# Side-chain swaps in a minibinder against a cold-shock protein

The target is a cold-shock protein: MSERETGTVKWFNEAKGYGFISRESGGDVFVHYSDIQGSGFRTLREGQRVEFSVQQGEKGPKAVDVRALDSSSSESGGAHW

The starting binder, and first baseline, is: SRRIVRRVIRKYRKKFKEIEKKFKNKKLFEEIYDKVVEDIEEVSPEDIEEVVLTIFAQFPSKYGLSKPMKELLNLFVDVVEEVLKEAEEEANN

A model of the two together, with the target as the first chain:
């Protein structure tokens, strides 16, 4: 079972589809757009809080299954007035 | 893939020299350049982009990625795209 980490998007290049996440544990890890979960807009914004798993790649770690935390606020219509 | 990587890097030599002039710390440029070139020569063409991105994640800056650093990364990404294209052409011959 993959461990989940949280972090903050350091920078994301929408045109080329890659970016970097500052890990709360320290250091940075890259993310490719193909590893961002969701439909439609598979991009990230600088400063966005994210949840992700770390997979060991060829020369170091990479972020996989990246999910935006700021958009995880659930609001059903009229559920809390 | 050493052969293809070296050929493509040579095509971009002038652009790499232009970016080097923008670095305040020439030794930092050389360290990053040499590590990227060395590491991408050792992997399959399909893994080169991951290697480049991983290396650039390991050189953090207190103030984020500097403009010359982002330019260097983007140039290496252009190299990756060219290497992939040439590798596909050789596989089809």
């Amino acid at each position: 079972m993959s461990e989940r980490e949280t972090g903050t998007v350091k920078w994301f290049n929408e045109a080329k589809g890659y970016g970097f996440i500052s890990r709360e544990s320290g250091g940075d890890v890259f993310v490719h757009y193909s590893d961002i979960q969701g439909s439609g807009f598979r991009t990230l914004r600088e400063g966005q809080r994210v949840e992700f798993s770390v997979q060991q790649g060829e020369k170091g770690p990479k972020a996989v299954d990246v999910r935006a935390l700021d958009s995880s606020s659930s609001e059903s219509g009229g559920a809390h007035w | 893939s050493r052969r293809i990587v070296r050929r493509v890097i040579r095509k971009y030599r002038k652009k790499f020299k232009e970016i080097e002039k923008k670095f305040k710390n020439k030794k930092l440029f050389e360290e990053i350049y040499d590590k990227v070139v060395e590491d991408i020569e050792e992997v399959s063409p399909e893994d080169i982009e991951e290697v480049v991105l991983t290396i650039f994640a390991q050189f953090p800056s207190k103030y984020g990625l500097s403009k010359p650093m982002k330019e260097l990364l983007n140039l290496f990404v252009d190299v990756v795209e060219e290497v992939l294209k040439e590798a596909e052409e050789e596989a089809n011959n």

Every structure, gain, loss and tie described here is a computational estimate, not a measurement.

## Step 1

The binder's V51 touches target K59, its L53 target Y18 and F30, and its V77 target K16 and Y18. Do V to K at position 51, L to F at 53 and V to M at 77 improve predicted binding?

No, they make it worse, and the baseline stays. No reliable complex emerges. Added bulk or repulsion from target K59 could be responsible.

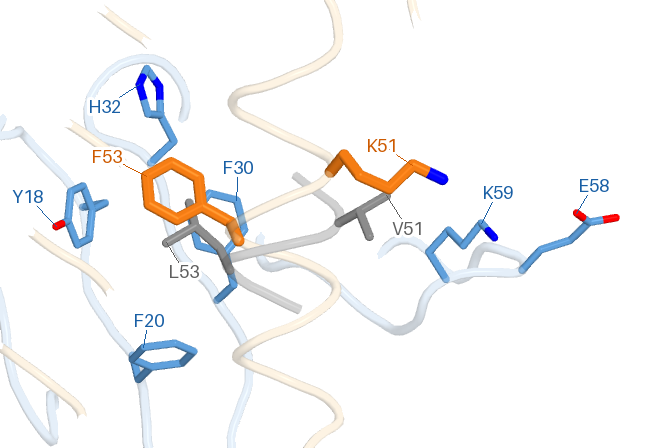
L to F at 53 and V to K at 51 (old side chains gray, new orange) near target Y18, F30 and K59 (blue). These views use one predicted model apiece and draw its polar contacts as dashes; some don't hold up in repeat predictions, and the text doesn't count them.

## Step 2

The binder's K70 rests against target W11. Would weaker binding be expected with K to L at position 70?

Yes, weaker binding is predicted, and the swap is dropped. The binder's placement is uncertain, but lysine's long, flexible chain may suit a tryptophan ring better than branched leucine does.

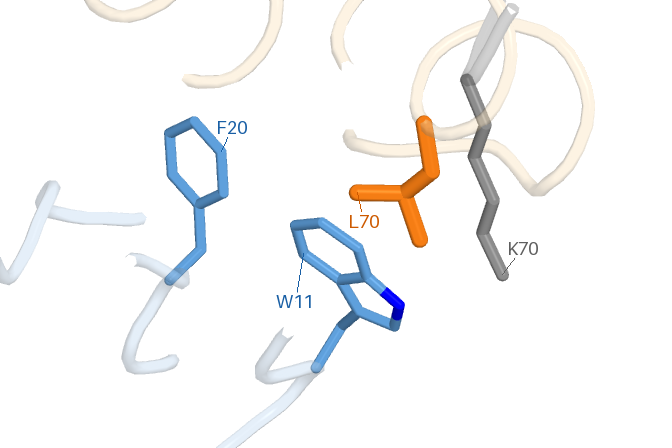
K to L at 70, with target W11 and F20.

## Step 3

The binder's V51 meets target K59, while its L73 sits among target W11, Y18 and F20. Do V to T at position 51 and L to V at 73 render the modelled binder less effective?

No, it is predicted far more effective, and this becomes the baseline. Both new residues keep the same partners. The smaller valine may fit the aromatic cluster better, and threonine adds polarity beside a lysine, but neither swap is tested alone.

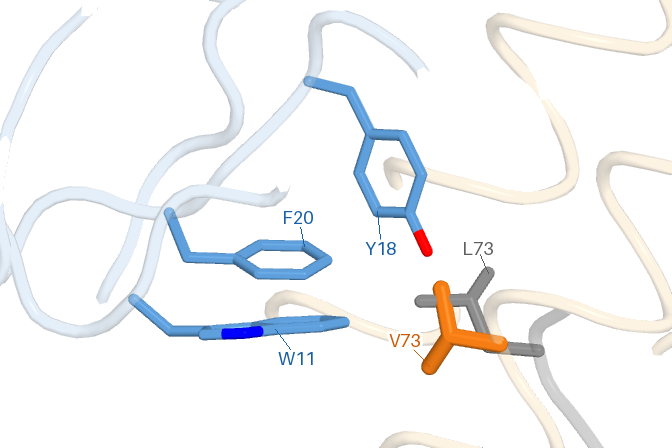
L to V at 73, with target W11, Y18 and F20.

## Step 4

V80, in the binder's fourth helix, makes no lasting target contact. Is the variant with V to A at position 80 predicted to be the better binder?

Yes, and it is carried forward. Alanine makes no steady contact either, though binder L65 gains target F20 and binder S61 loses target D28. These shifts do not clearly explain the improvement.

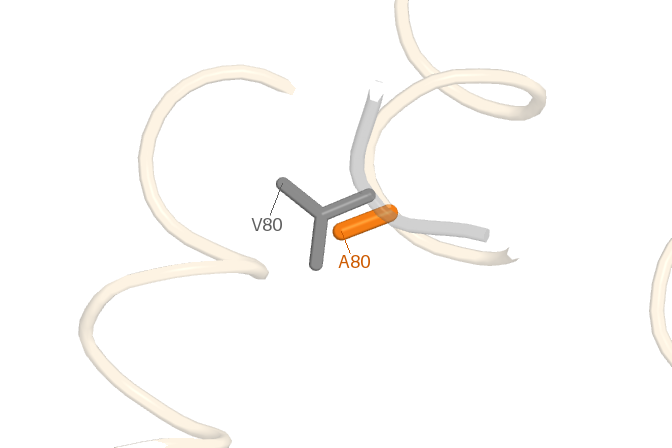
V to A at 80, with no target residue near enough to show.

## Step 5

The binder's K70 still lies against target W11. On this baseline, does K to L at position 70 improve computed binding?

No, it makes it much worse, and lysine stays. Leucine reaches target W11, but binder V73 loses that ring, suggesting that the swap disturbs neighboring packing.

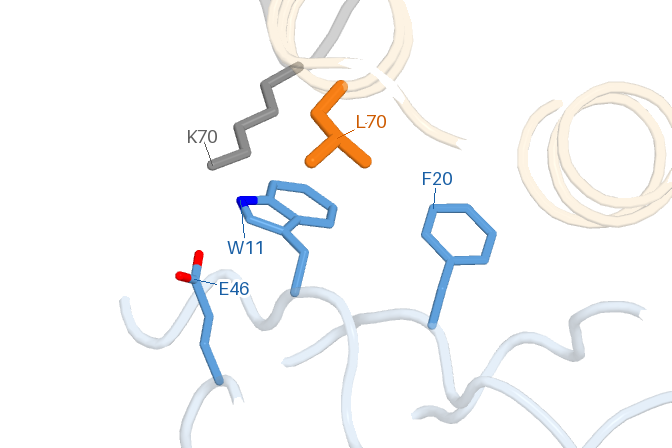
K to L at 70, with target W11, F20 and E46.

## Step 6

The binder's F59 and P60, in its third helix, have no steady target partners; its loop residue L65 touches target K10, W11 and F20. Would weaker binding be expected with F to W at position 59, P to I at 60 and L to I at 65?

No, better binding is predicted, and all three enter the baseline. Binder I60 meets target K10 and F20, I65 keeps target K10 and W11, and W59 stays unengaged. Binder S61 gains target G27 and a backbone hydrogen bond to target D28, which binder A57 stops touching. Replacing proline may add useful surface and relax the helix, though the credit cannot be divided.

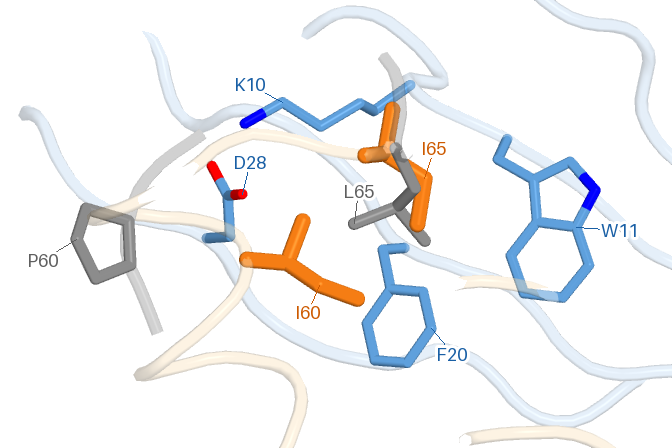
L to I at 65 and P to I at 60, with target K10, W11 and F20.

## Step 7

Binder A57 touches target F20 and V29, and binder I60 target K10 and F20. Binder N74 touches target W11 and hydrogen-bonds to target N13 and Y18. Do A to Y at position 57, I to D at 60 and N to L at 74 render the modelled binder less effective?

Yes, far less by prediction, so the baseline holds. No dependable bound arrangement appears. Plausibly tyrosine crowds the site, aspartate puts charge against a ring, and leucine forfeits hydrogen bonds.

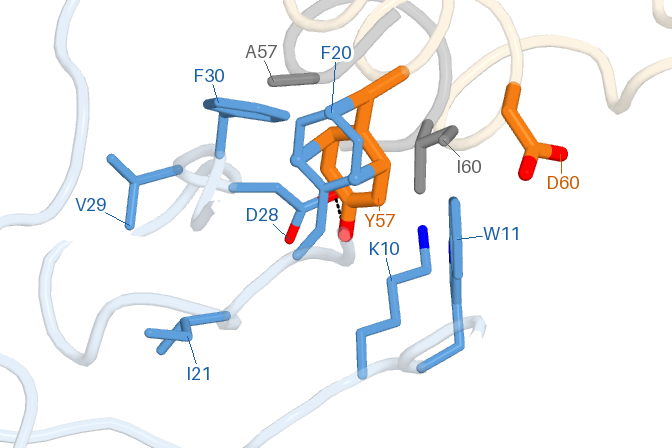
A to Y at 57 and I to D at 60, with target K10, F20 and V29.

## Step 8

Binder T54 touches target K59 and G60, binder I60 touches target K10 and F20, and binder E81 forms a salt bridge with target K16. Is the variant with T to V at position 54, I to M at 60 and E to R at 81 predicted to bind better?

No, it is predicted comparable and is not kept. V54 adds target F30, while M60 touches target W11 and F20 and makes a backbone hydrogen bond to target K10. R81 trades the salt bridge for a hydrogen bond to target K16's backbone. Gains and losses may cancel.

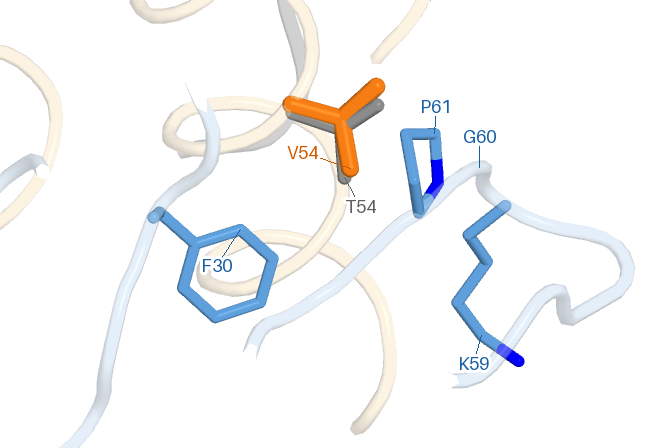
T to V at 54, with target F30, K59 and G60.

## Step 9

The binder's E50 lies against target F30 and K59, its L53 against target Y18 and F30, and its I60 against target K10 and F20. Do E to D at position 50, L to D at 53 and I to R at 60 improve predicted binding?

No, they make it far worse and are discarded. The complex cannot be modelled with confidence. Burying charges against aromatic rings, where two hydrophobic residues sit in the baseline, is probably costly.

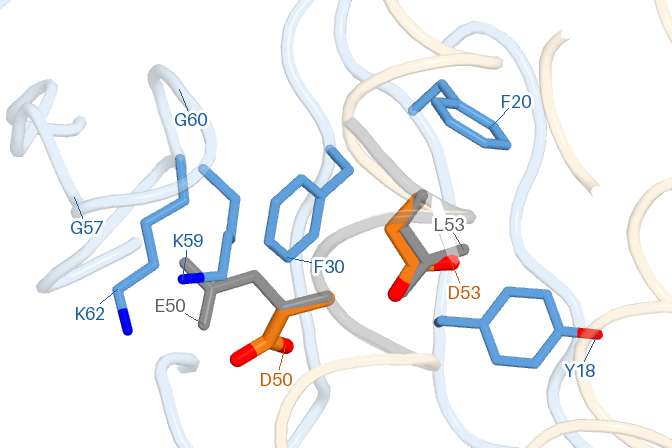
E to D at 50 and L to D at 53, overlaid on the baseline's pose near target Y18, F30 and K59.

## Step 10

Binder S61 touches target G27 and D28, with a backbone hydrogen bond to the latter; binder I65 touches target K10 and W11. Would weaker binding be expected with S to L at position 61 and I to D at 65?

Yes, much weaker binding is predicted, and neither is kept. L61 retains both neighbors without the hydrogen bond, and D65 touches only target W11. Binder F56 also loses target F20. The missing bond and the charge beside tryptophan could each contribute.

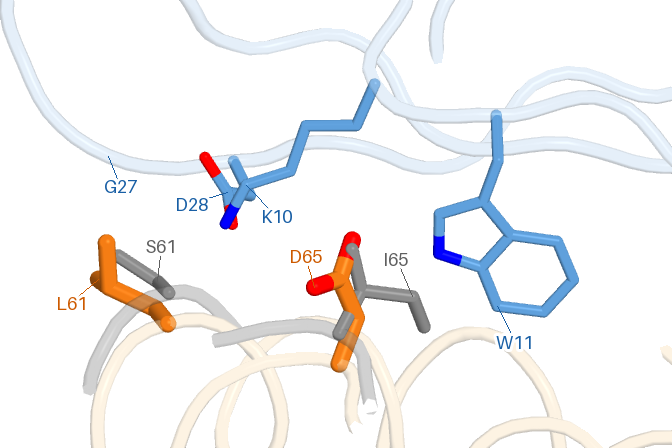
S to L at 61 and I to D at 65, with target K10, W11, G27 and D28.

## Step 11

The binder's F56 meets target F20, its A57 target F20 and V29, and its V77 target Y18. Do F to S at position 56, A to L at 57 and V to I at 77 render the modelled binder less effective?

Yes, far less, and the baseline stands. S56 has no steady target contact, L57 spreads to target D28, F30 and P61, and I77 adds target K16. Binder V73 loses target F20, so poorer packing around that ring is a likely cause.

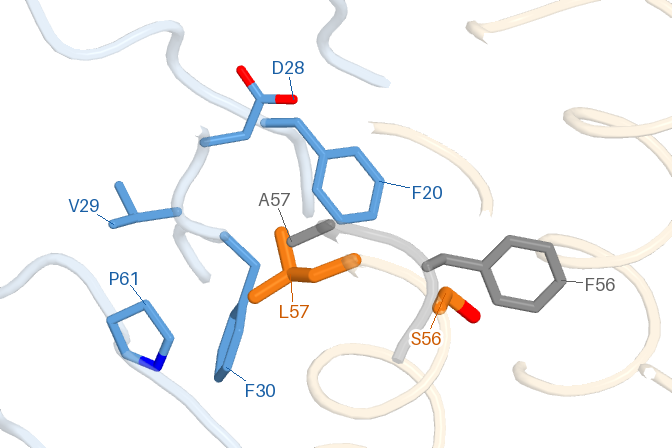
A to L at 57 and F to S at 56, with target F20, V29 and F30.

## Step 12

Binder A57 sets its methyl group against target F20 and V29. Is A to I at position 57 predicted to give the better binder?

No, it is predicted far worse, and alanine remains. Isoleucine adds target D28, but binder F56 loses target F20 and binder S61 loses target G27. Like the tyrosine and leucine variants, this suggests there is little room here.

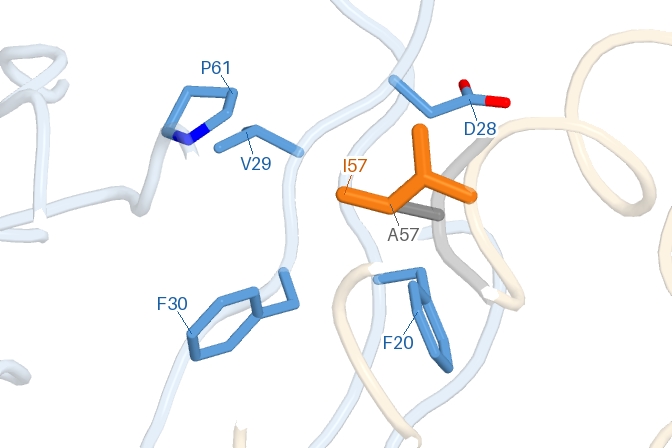
A to I at 57, with target F20, D28 and V29.

## Step 13

Binder L53 touches target Y18 and F30. Binder K70 and N74 touch target W11, with N74 also hydrogen-bonding to target N13 and Y18. Do L to A at position 53, K to I at 70 and N to E at 74 improve computed binding?

No, they make it far worse and are dropped. No trustworthy structure results. Alanine offers less hydrophobic surface, isoleucine is branched, and glutamate lacks asparagine's hydrogen-bond donor; any of these might matter.

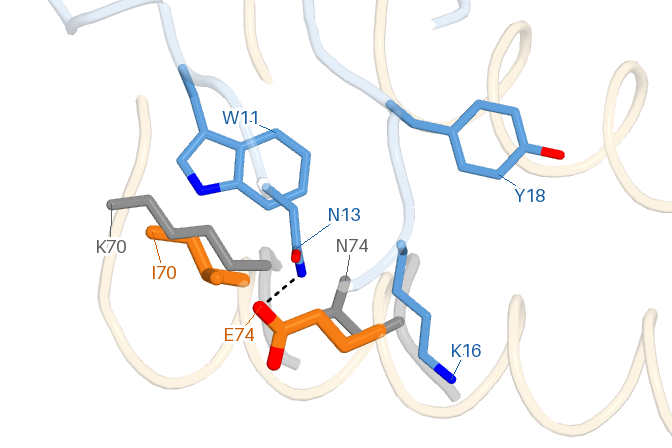
N to E at 74 and K to I at 70, with target W11, N13 and Y18.

## Step 14

Binder L53 rests on target Y18 and F30. Would weaker binding be expected with L to I at position 53?

Yes, far weaker binding is predicted, so leucine stays. Isoleucine keeps both rings and adds target F20, yet binder A57 loses target V29, and binder V43 and D47 lose target K59. Branching nearer the backbone may shift the helix, although other contacts form and the cause remains unclear.

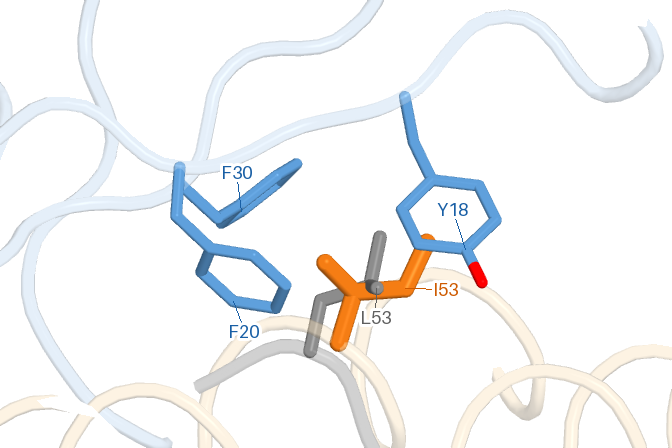
L to I at 53, with target Y18, F20 and F30.

## Step 15

Binder V77 touches target Y18. Does V to I at position 77 render the modelled binder less effective?

No, it is predicted about equally effective, and the baseline is unchanged. Isoleucine keeps target Y18 and adds target K16. The extra carbon seems tolerated, which points to the other two swaps for the loss in step 11.

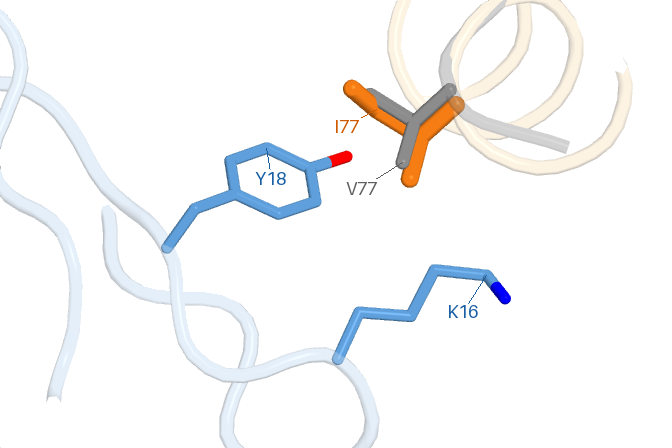
V to I at 77, with target K16 and Y18.

## Step 16

Binder I65 touches target K10 and W11, and binder E81 pairs its charge with target K16. Is the variant with I to L at position 65 and E to Y at 81 predicted to bind better?

No, it is predicted comparable and is set aside. Leucine keeps the same partners, while tyrosine only grazes target K16 and Y18. As in step 8, this salt bridge appears dispensable.

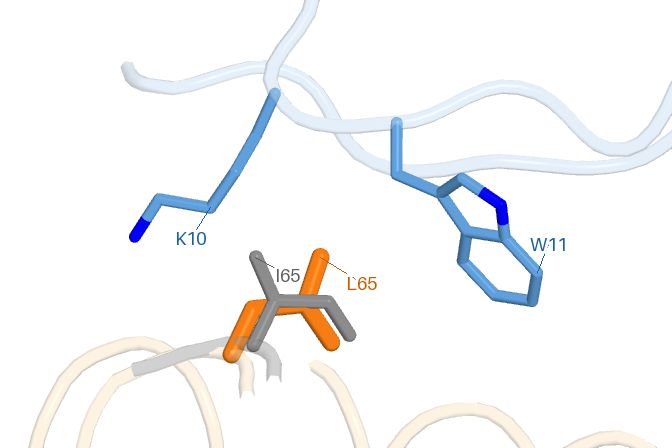
I to L at 65, with target K10 and W11.

## What the target wants

The best design combines steps 3, 4 and 6 and is predicted to bind far better than the start: SRRIVRRVIRKYRKKFKEIEKKFKNKKLFEEIYDKVVEDIEEVSPEDIEETVLTIFAQWISKYGISKPMKELVNLFVDVAEEVLKEAEEEANN

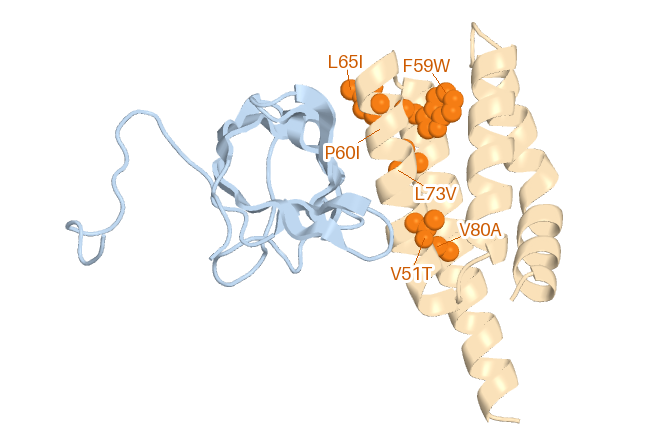
The final complex, with the target pale blue, the binder pale orange and side chains changed from the start as orange spheres.

The predictions favor closely fitted hydrophobic side chains over the target's aromatic patch of W11, Y18, F20 and F30. On the binder, that means leucine at 53, phenylalanine at 56, a small alanine at 57, valine at 73 and nonpolar residues at 60, 65 and 77, with lysine at 70 lying against target W11.

Around this core, the favored design hydrogen-bonds through S61 to target D28 and through N74 to target N13 and Y18. Binder D47 pairs with target K59, and binder D78 and E81 with target K16, though position 81 appears tolerant.

The predictions disfavor bulk at binder position 57, isoleucine at 53 and leucine at 70. Variants that put charge at 53, 60 or 65, or replace F56, S61 or N74, also fare poorly, though only combinations test them. Shape seems to matter more than extra contacts, since a side chain can reach more of the target while costing its neighbors their fit.